# Fitting a nanobody loop to a bacterial YCII-related protein

The site on this bacterial YCII-related domain-containing protein poses a problem of mixed chemistry. Aromatic and aliphatic side chains from its helices and strands lie among charged and polar groups, so a binder must cover the nonpolar surface without leaving those groups buried and unpaired.

Target sequence: MLVICYSAKAQESKETKKLQFVYTLKLIPRLLDDKNWAQSDNEAVSAHFKQLKTYLSEGKLVMAGRTLNSDESQFGIVVLEVNSEAEARTIMENDAAVKAGIMTAQLLPFYTALIRKTE

Starting nanobody: QVQLQESGGGLVQAGGSLRLSCAVSGSTSGLVDFDWYRQAPGKQRELVASLTVTGSTKYADSVKGRFTITRDNAKNTVYLQMNSLKPEDTAVYYCHAKEYGWWNPAKDNHYWGQGTQVTVSS

A model of the two together, with the target as the first chain:
């Protein structure tokens, strides 16, 4: 009779998991026409872009992009790799264009199935 | 830095044809709209034809059906085919490129060629 010792691994070694999230971006309708951009709108988007560059340098941004159409179907994406949903949500909510009310955003968990290496 | 150089202008009889070329040099993101503008003596510069990054085209009413804008990506060149030319088409023709930046229009880059003269004689 084989005696099974109770020595099962108490727990797996803890790993720091990096999680991916996407937040979508949409311009409010007023700004779909280039003529309607005020200086404050331009400054908000510039601040937003600077934030994204900072996240890129910190290894938190996988990619960001936008469609180039000018109708209401336009959108952008920001793909993040961070330690938690809470961190991703803080990034989205602190986005300067979102805080200025000139873009709307929605956060979703994300899976990057394919990505091209670039040099 | 994008540079645009027009060519193909000249003197042509009314009813004739010309093809203008706009050679594009320098680094681009590839996200560029191209336009042809023209300016006759004493007049404001006017849009003649546009070609967006998505391939959509627009034409001024005065040239619809006579002019065609195209792009050859392999040659990095934009063309304006001008048929059934009229004396009122006489102008300096300018190639223009709008390179898309991020969302805000203030970050778009704009480039202009030096222009090429088109003269249509009756």
């Amino acid at each position: 009779m084989l005696v099974i010792c109770y020595s099962a691994k108490a727990q797996e070694s803890k790993e720091t998991k990096k999680l991916q999230f996407v937040y979508t971006l949409k311009l409010i309708p007023r700004l779909l026409d280039d003529k309607n951009w005020a200086q404050s709108d331009n400054e908000a988007v510039s601040a937003h872009f600077k934030q994204l560059k900072t996240y890129l340098s910190e290894g938190k941004l996988v990619m960001a992009g936008r469609t180039l159409n000018s109708d209401e179907s336009q959108f952008g994406i920001v793909v993040l790799e961070v330690n938690s949903e809470a961190e991703a949500r803080t990034i989205m909510e602190n986005d300067a264009a979102v805080k200025a009310g000139i873009m709307t955003a929605q956060l979703l968990p994300f899976y990057t199935a394919l990505i091209r290496k670039t040099e | 830095q994008v540079q645009l150089q027009e060519s193909g202008g000249g003197l042509v009889q009314a009813g004739g044809s010309l093809r203008l070329s706009c050679a594009v040099s320098g680094s681009t993101s590839g996200l560029v709209d191209f336009d042809w503008y023209r300016q006759a003596p004493g007049k404001q510069r006017e849009l003649v034809a546009s070609l967006t990054v998505t391939g959509s085209t627009k034409y001024a009413d005065s040239v619809k059906g006579r002019f065609t804008i195209t792009r050859d990506n392999a040659k990095n060149t934009v063309y304006l085919q001008m048929n059934s030319l009229k004396p009122e088409d006489t102008a300096v023709y300018y190639c223009h490129a709008k390179e898309y930046g991020w969302w805000n229009p203030a970050k778009d880059n704009h480039y202009w060629g030096q222009g090429t003269q088109v003269t249509v004689s009756s």

All structures and outcomes here are computed predictions, and none is a laboratory measurement. Numbering is sequential along each chain and follows no antibody convention. Residues belong to the binder unless labelled as the target's.

The starting nanobody meets the site mainly through CDR3, while CDR1 and CDR2 rest on target L68. Each mutant is built on the incumbent, the best design so far, and compared with it.

## V53A+Y100M+G101D

V53 in CDR2 and Y100 in CDR3 both lie against target L68, and G101 makes a backbone hydrogen bond to target R66. The mutant underperforms in silico and is set aside. A53 loses contact, M100 only grazes the leucine, and D101 lacks the hydrogen bond. Thinner packing and the loss of a flexible glycine may both contribute.

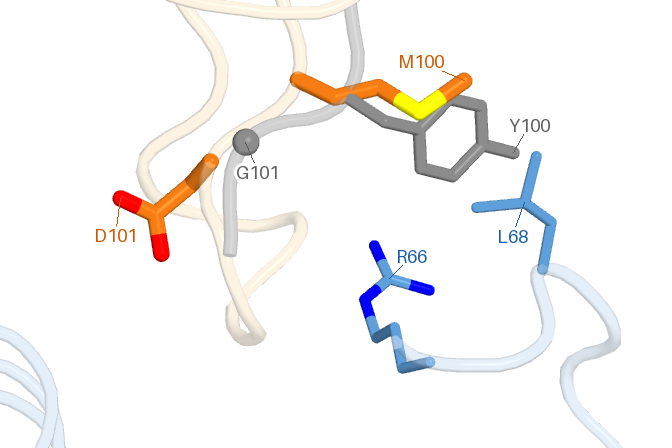
Y100M and G101D beside target R66 and L68, with old side chains in gray, new ones in orange and target residues in blue. In every panel, a dashed line is a polar contact in that particular model; some don't hold up in repeat predictions, and the text doesn't count them.

## V32I+N104G

V32 in CDR1 has no lasting contact. N104 in CDR3 sits against target W37, N42 and V45, hydrogen bonding to target S46 and the backbone of target N42. The predicted effect is positive, and this mutant becomes the incumbent.

G104 gives up those bonds, but W103 gains packing on target W37 and Q74, and P105 moves from target D34 to N42. Glycine may let the loop settle more closely, although its effect cannot be separated from that of I32, which stays off the target.

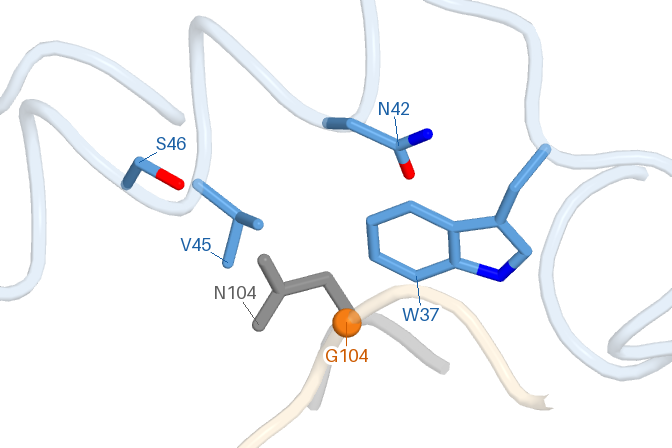
N104G beside target W37, N42, V45 and S46.

## Y100R+G101E+W103F

Y100 touches target L68, and G101 bonds to target R66. W103 fills a largely nonpolar pocket that includes target L25, L27, F75 and M103, and hydrogen bonds to target Q74. These changes are predicted to weaken binding, so the incumbent stays.

The pose shifts: R100 forms a salt bridge with target D34, E101 skims the helix around target F49, and F103 reaches only part of the pocket. The new ion pair apparently fails to repay the lost packing and hydrogen bonds.

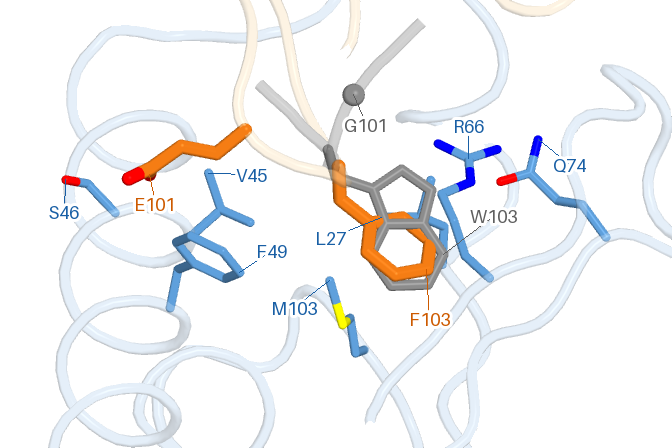
W103F and G101E among target L27, F49, R66, Q74 and M103.

## L31I+G101E+W103F

L31 in CDR1 brushes target L68, while G101 holds target R66 and W103 occupies the pocket. The mutant is predicted to bind far worse. No reliable pose emerges, so contacts cannot explain the loss.

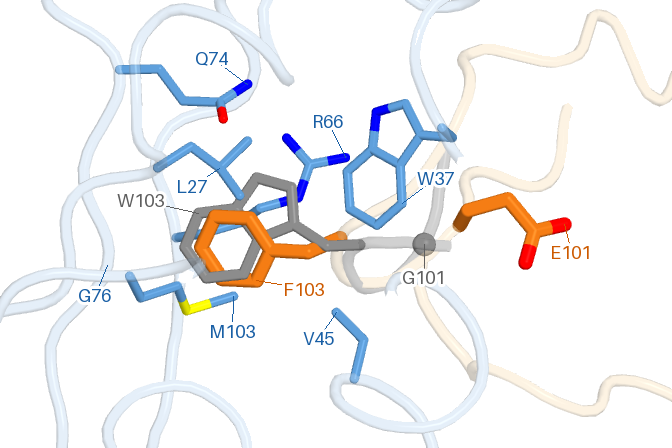
W103F and G101E with target L27, W37, R66 and Q74.

## G101D+G104K+A106P

Along CDR3, G101 bonds to target R66, G104 lightly touches target W37 and V45, and A106 rests on target D34. The predicted effect is strongly negative. D101 keeps the backbone bond, K104 lies against target W37, and P106 loosens from target D34. These modest differences hardly explain the drop, though replacing two glycines and adding a proline may strain the loop.

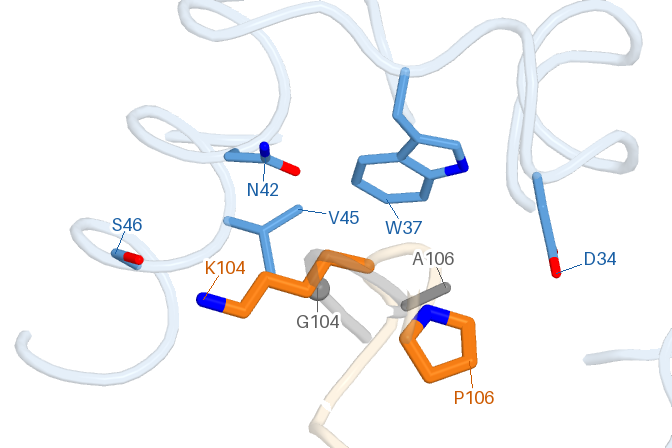
G104K and A106P near target D34, W37, N42 and V45.

## G101Y+W102H+P105N

G101 bonds to target R66, and P105 rests on target N42. W102 nests among target H48, F49, A64, G65 and R66, hydrogen bonding to the histidine. The combination is expected to hurt greatly. The binder cannot be placed with confidence. A small, polar histidine may fill the tryptophan's space poorly, but either accompanying change could also be responsible.

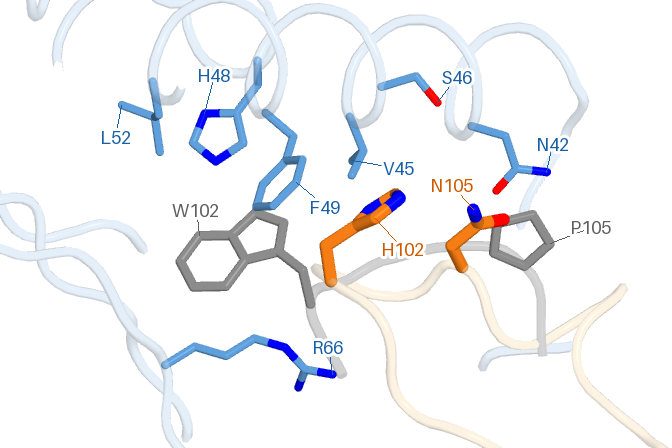
W102H and P105N near target N42, H48, F49 and R66.

## G101E+W103F+D108N

D108 in CDR3 has no regular partner, unlike G101 at target R66 and W103 in its pocket. This mutant underperforms in silico by a wide margin and has no dependable pose. Removing the charge at position 108 evidently does not make the other two changes acceptable.

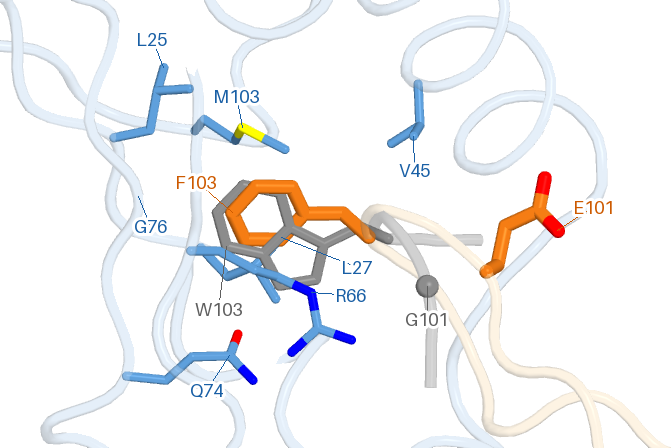
W103F and G101E with target L25, L27, R66 and Q74.

## G101E+W103F

Here only the glycine that bonds to target R66 and the tryptophan that bonds to target Q74 are replaced. The pair is predicted to weaken binding severely, again leaving the pose unresolved. These two changes therefore suffice for a large loss in this incumbent, although their separate shares are unknown.

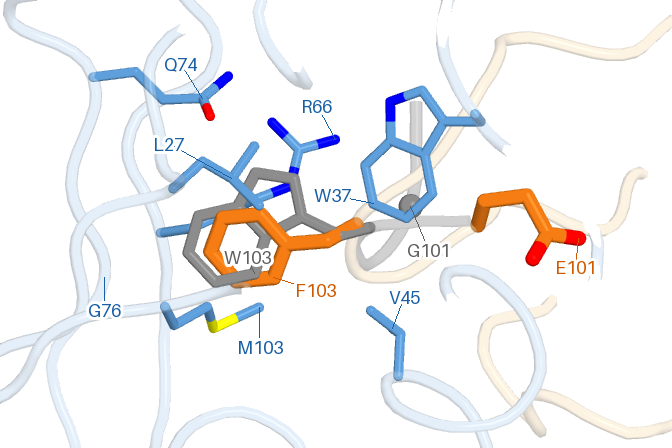
W103F and G101E amid target L27, W37, R66, Q74 and M103.

## D33I+Y100R+G101E

D33 in CDR1 makes no persistent contact, Y100 leans on target L68, and G101 bonds to target R66. The mutant outperforms in silico, and all three changes carry forward.

R100 pairs with target D34 and makes a backbone hydrogen bond to target R66. E101 lies against target F49, while W102 adds packing on target L52 and its own backbone bond to target R66. Arginine suits the target's carboxylate, and removing the binder's D33 may free it to pair there. Unlike the earlier mutant containing Y100R+G101E, this one has I33 and keeps W103, and either difference could matter.

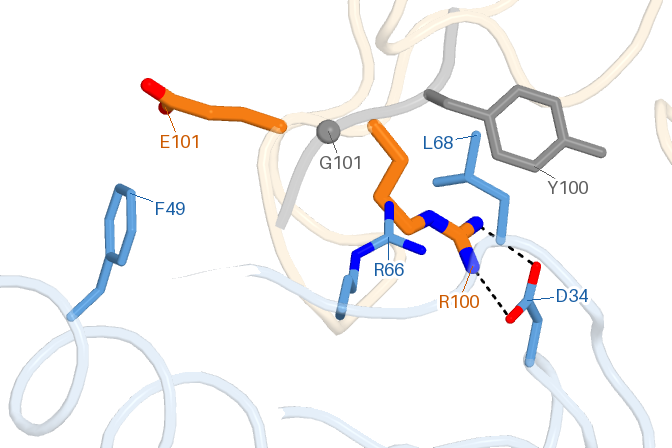
Y100R and G101E beside target D34, F49, R66 and L68.

## L31G+R100S

L31 only grazes target L68, whereas R100 engages target D34 and R66. This mutant is predicted to bind much worse and yields no trustworthy pose. Serine cannot make the salt bridge, which is a plausible cause, though glycine could also loosen CDR1.

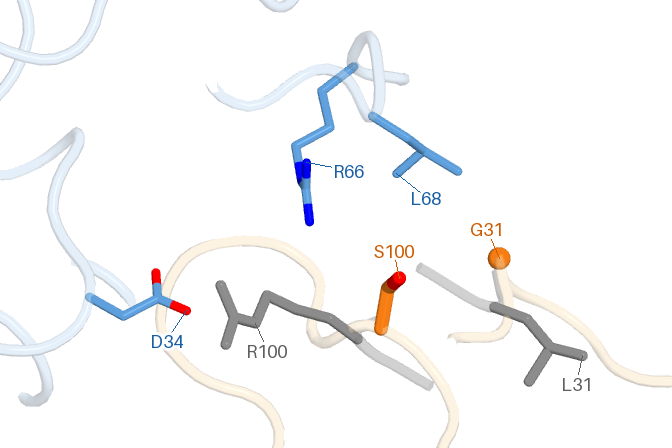
R100S and L31G near target D34, R66 and L68.

## S29N+W103F+N109K

S29 in CDR1 brushes target L68, W103 fills its pocket and bonds to target Q74, and N109 in CDR3 has no stable contact. Together the changes are predicted to strengthen binding, giving a new incumbent.

F103 retains target L27, R66, G76 and M103 but gives up the hydrogen bond and the remaining packing. N29 and K109 add no contact, so the interface does not explain the gain. R100, E101 and F103 underperformed as a set earlier, which suggests that their value depends on positions 29, 33 or 109.

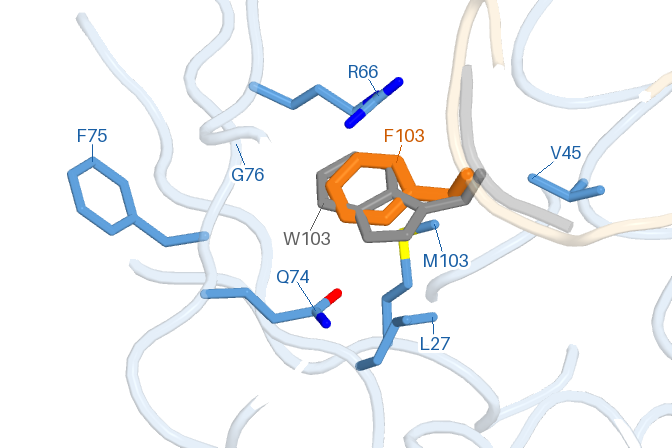
W103F among target L27, R66, Q74, G76 and M103.

## I32Q+W102N

In this incumbent I32 rests on target L68. W102 spans from the helix bearing target H48, F49 and L52 to the strand bearing target A64, G65 and R66. The predicted effect is large and negative, with no settled pose. Asparagine is probably too small to bridge that gap, and glutamine may be a poorer partner for leucine.

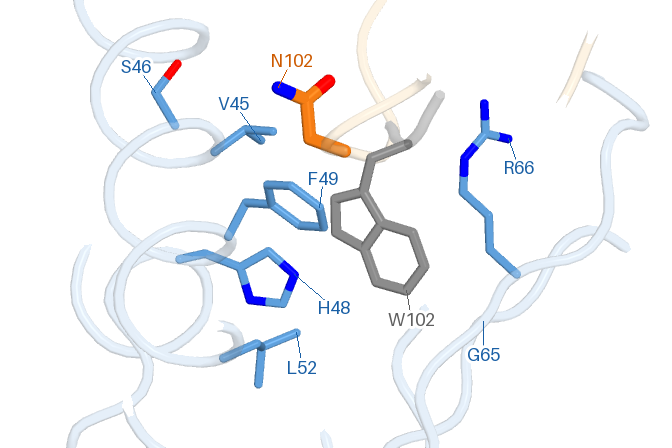
W102N among target H48, F49, L52, G65 and R66.

## L31Y+K98R+R100P

L31 lightly touches target L68. K98 and R100 in CDR3 both form salt bridges with target D34, and R100 also bonds to target R66. These changes are expected to hurt substantially.

Y31 now lies on target L68, but I32 leaves it and T54 leaves target N69. Neither R98 nor P100 pairs with target D34, and the proline lacks the backbone bond. Losing these polar links probably outweighs the tyrosine's packing.

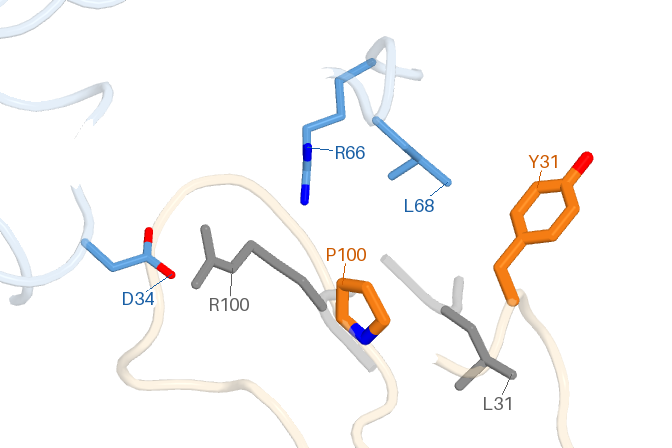
R100P and L31Y beside target D34, R66 and L68.

## V53I+W102E+F103V

V53 touches target L68, while W102 and F103 fill their pockets, both against target R66. The mutant heavily underperforms in silico, and its placement is uncertain. A likely reason is the removal of both rings, with a carboxylate offered to a mostly nonpolar pocket.

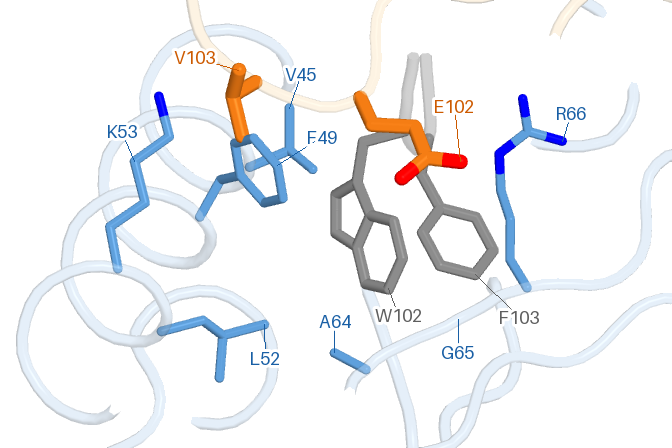
W102E and F103V laid onto the incumbent's pose, near target F49, L52, A64 and R66.

## G30A+E101L+G104Y

G30 in CDR1 stays clear of the target, E101 rests on target F49, and G104 skims target W37. The mutant is predicted to bind worse and is dropped.

Y104 covers target W37, V45 and S46, and A30 brushes target L68. However, L101 leaves target F49, and W102 loses target L52. Bulk at position 104 may win local contact at the expense of the neighbouring fit.

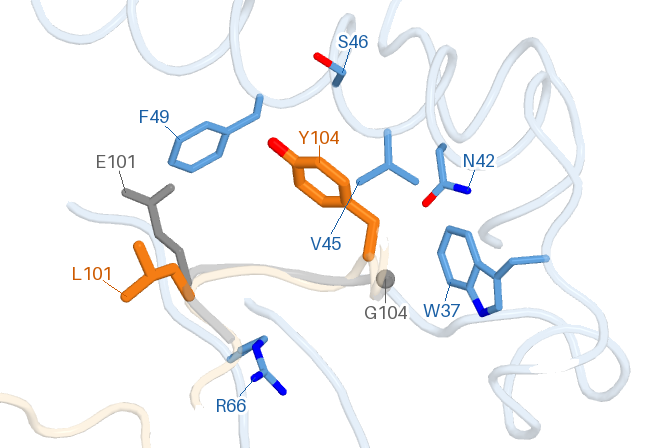
G104Y and E101L near target W37, V45, S46, F49 and R66.

## G30P+I32H+F103M

G30 has no steady partner, I32 lies on target L68, and F103 sits against target L27, R66, G76 and M103. The changes are predicted to weaken binding sharply. Without a credible pose the cause remains open: flexible methionine may replace a ring poorly, or proline and histidine may disturb CDR1.

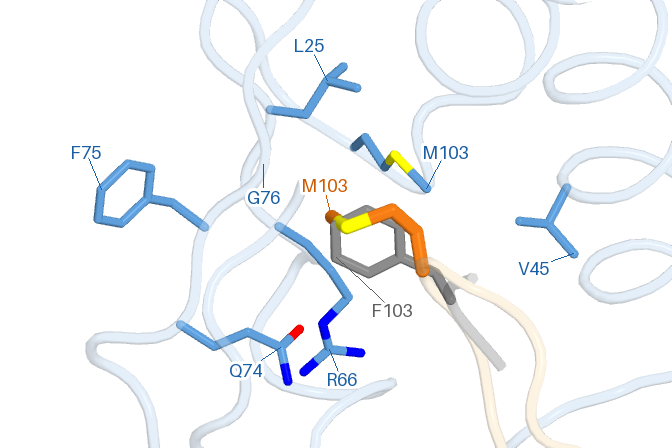
The binder's F103M among target L25, R66, F75, G76 and M103.

## What the target asks of a binder

The best design carries V32I+N104G, D33I+Y100R+G101E and S29N+W103F+N109K. It is predicted to bind far better than the start, and its interface is modelled with confidence.

Final nanobody: QVQLQESGGGLVQAGGSLRLSCAVSGSTNGLIIFDWYRQAPGKQRELVASLTVTGSTKYADSVKGRFTITRDNAKNTVYLQMNSLKPEDTAVYYCHAKEREWFGPAKDKHYWGQGTQVTVSS

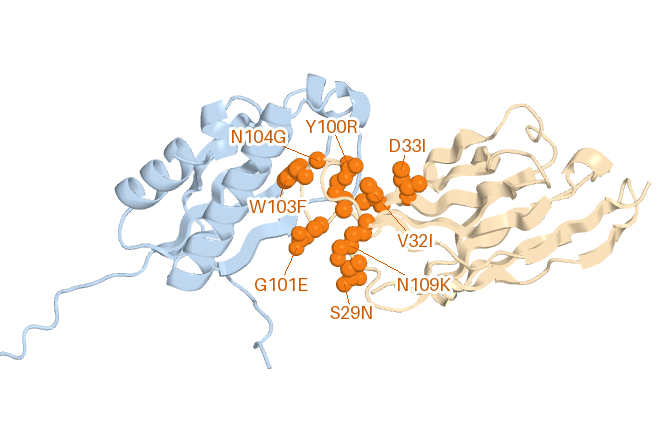
The final complex, with the target in pale blue, the binder in pale orange and side chains that differ from the start as orange spheres.

The predictions favor adjacent aromatic residues in CDR3. Tryptophan at 102 fits between target H48, F49 and the opposing strand, while tryptophan or, in a suitable background, phenylalanine at 103 faces target L27 and M103. Around this core, K98 and R100 supply positive charge for target D34, and backbone hydrogen bonds tie positions 100 and 102 to target R66.

At the edges they favor nonpolar I32 and V53 on target L68, P105 on target W37, and glycine at 104. Glutamate at 101 lies on target F49, but appears in improved designs only alongside I33 and R100.

They disfavor combinations that put small or polar residues at 102, remove the ring at 103, enlarge 104 or break the salt bridges to target D34. Because every mutant combines changes, each preference is best read within the loop sequence that supports it.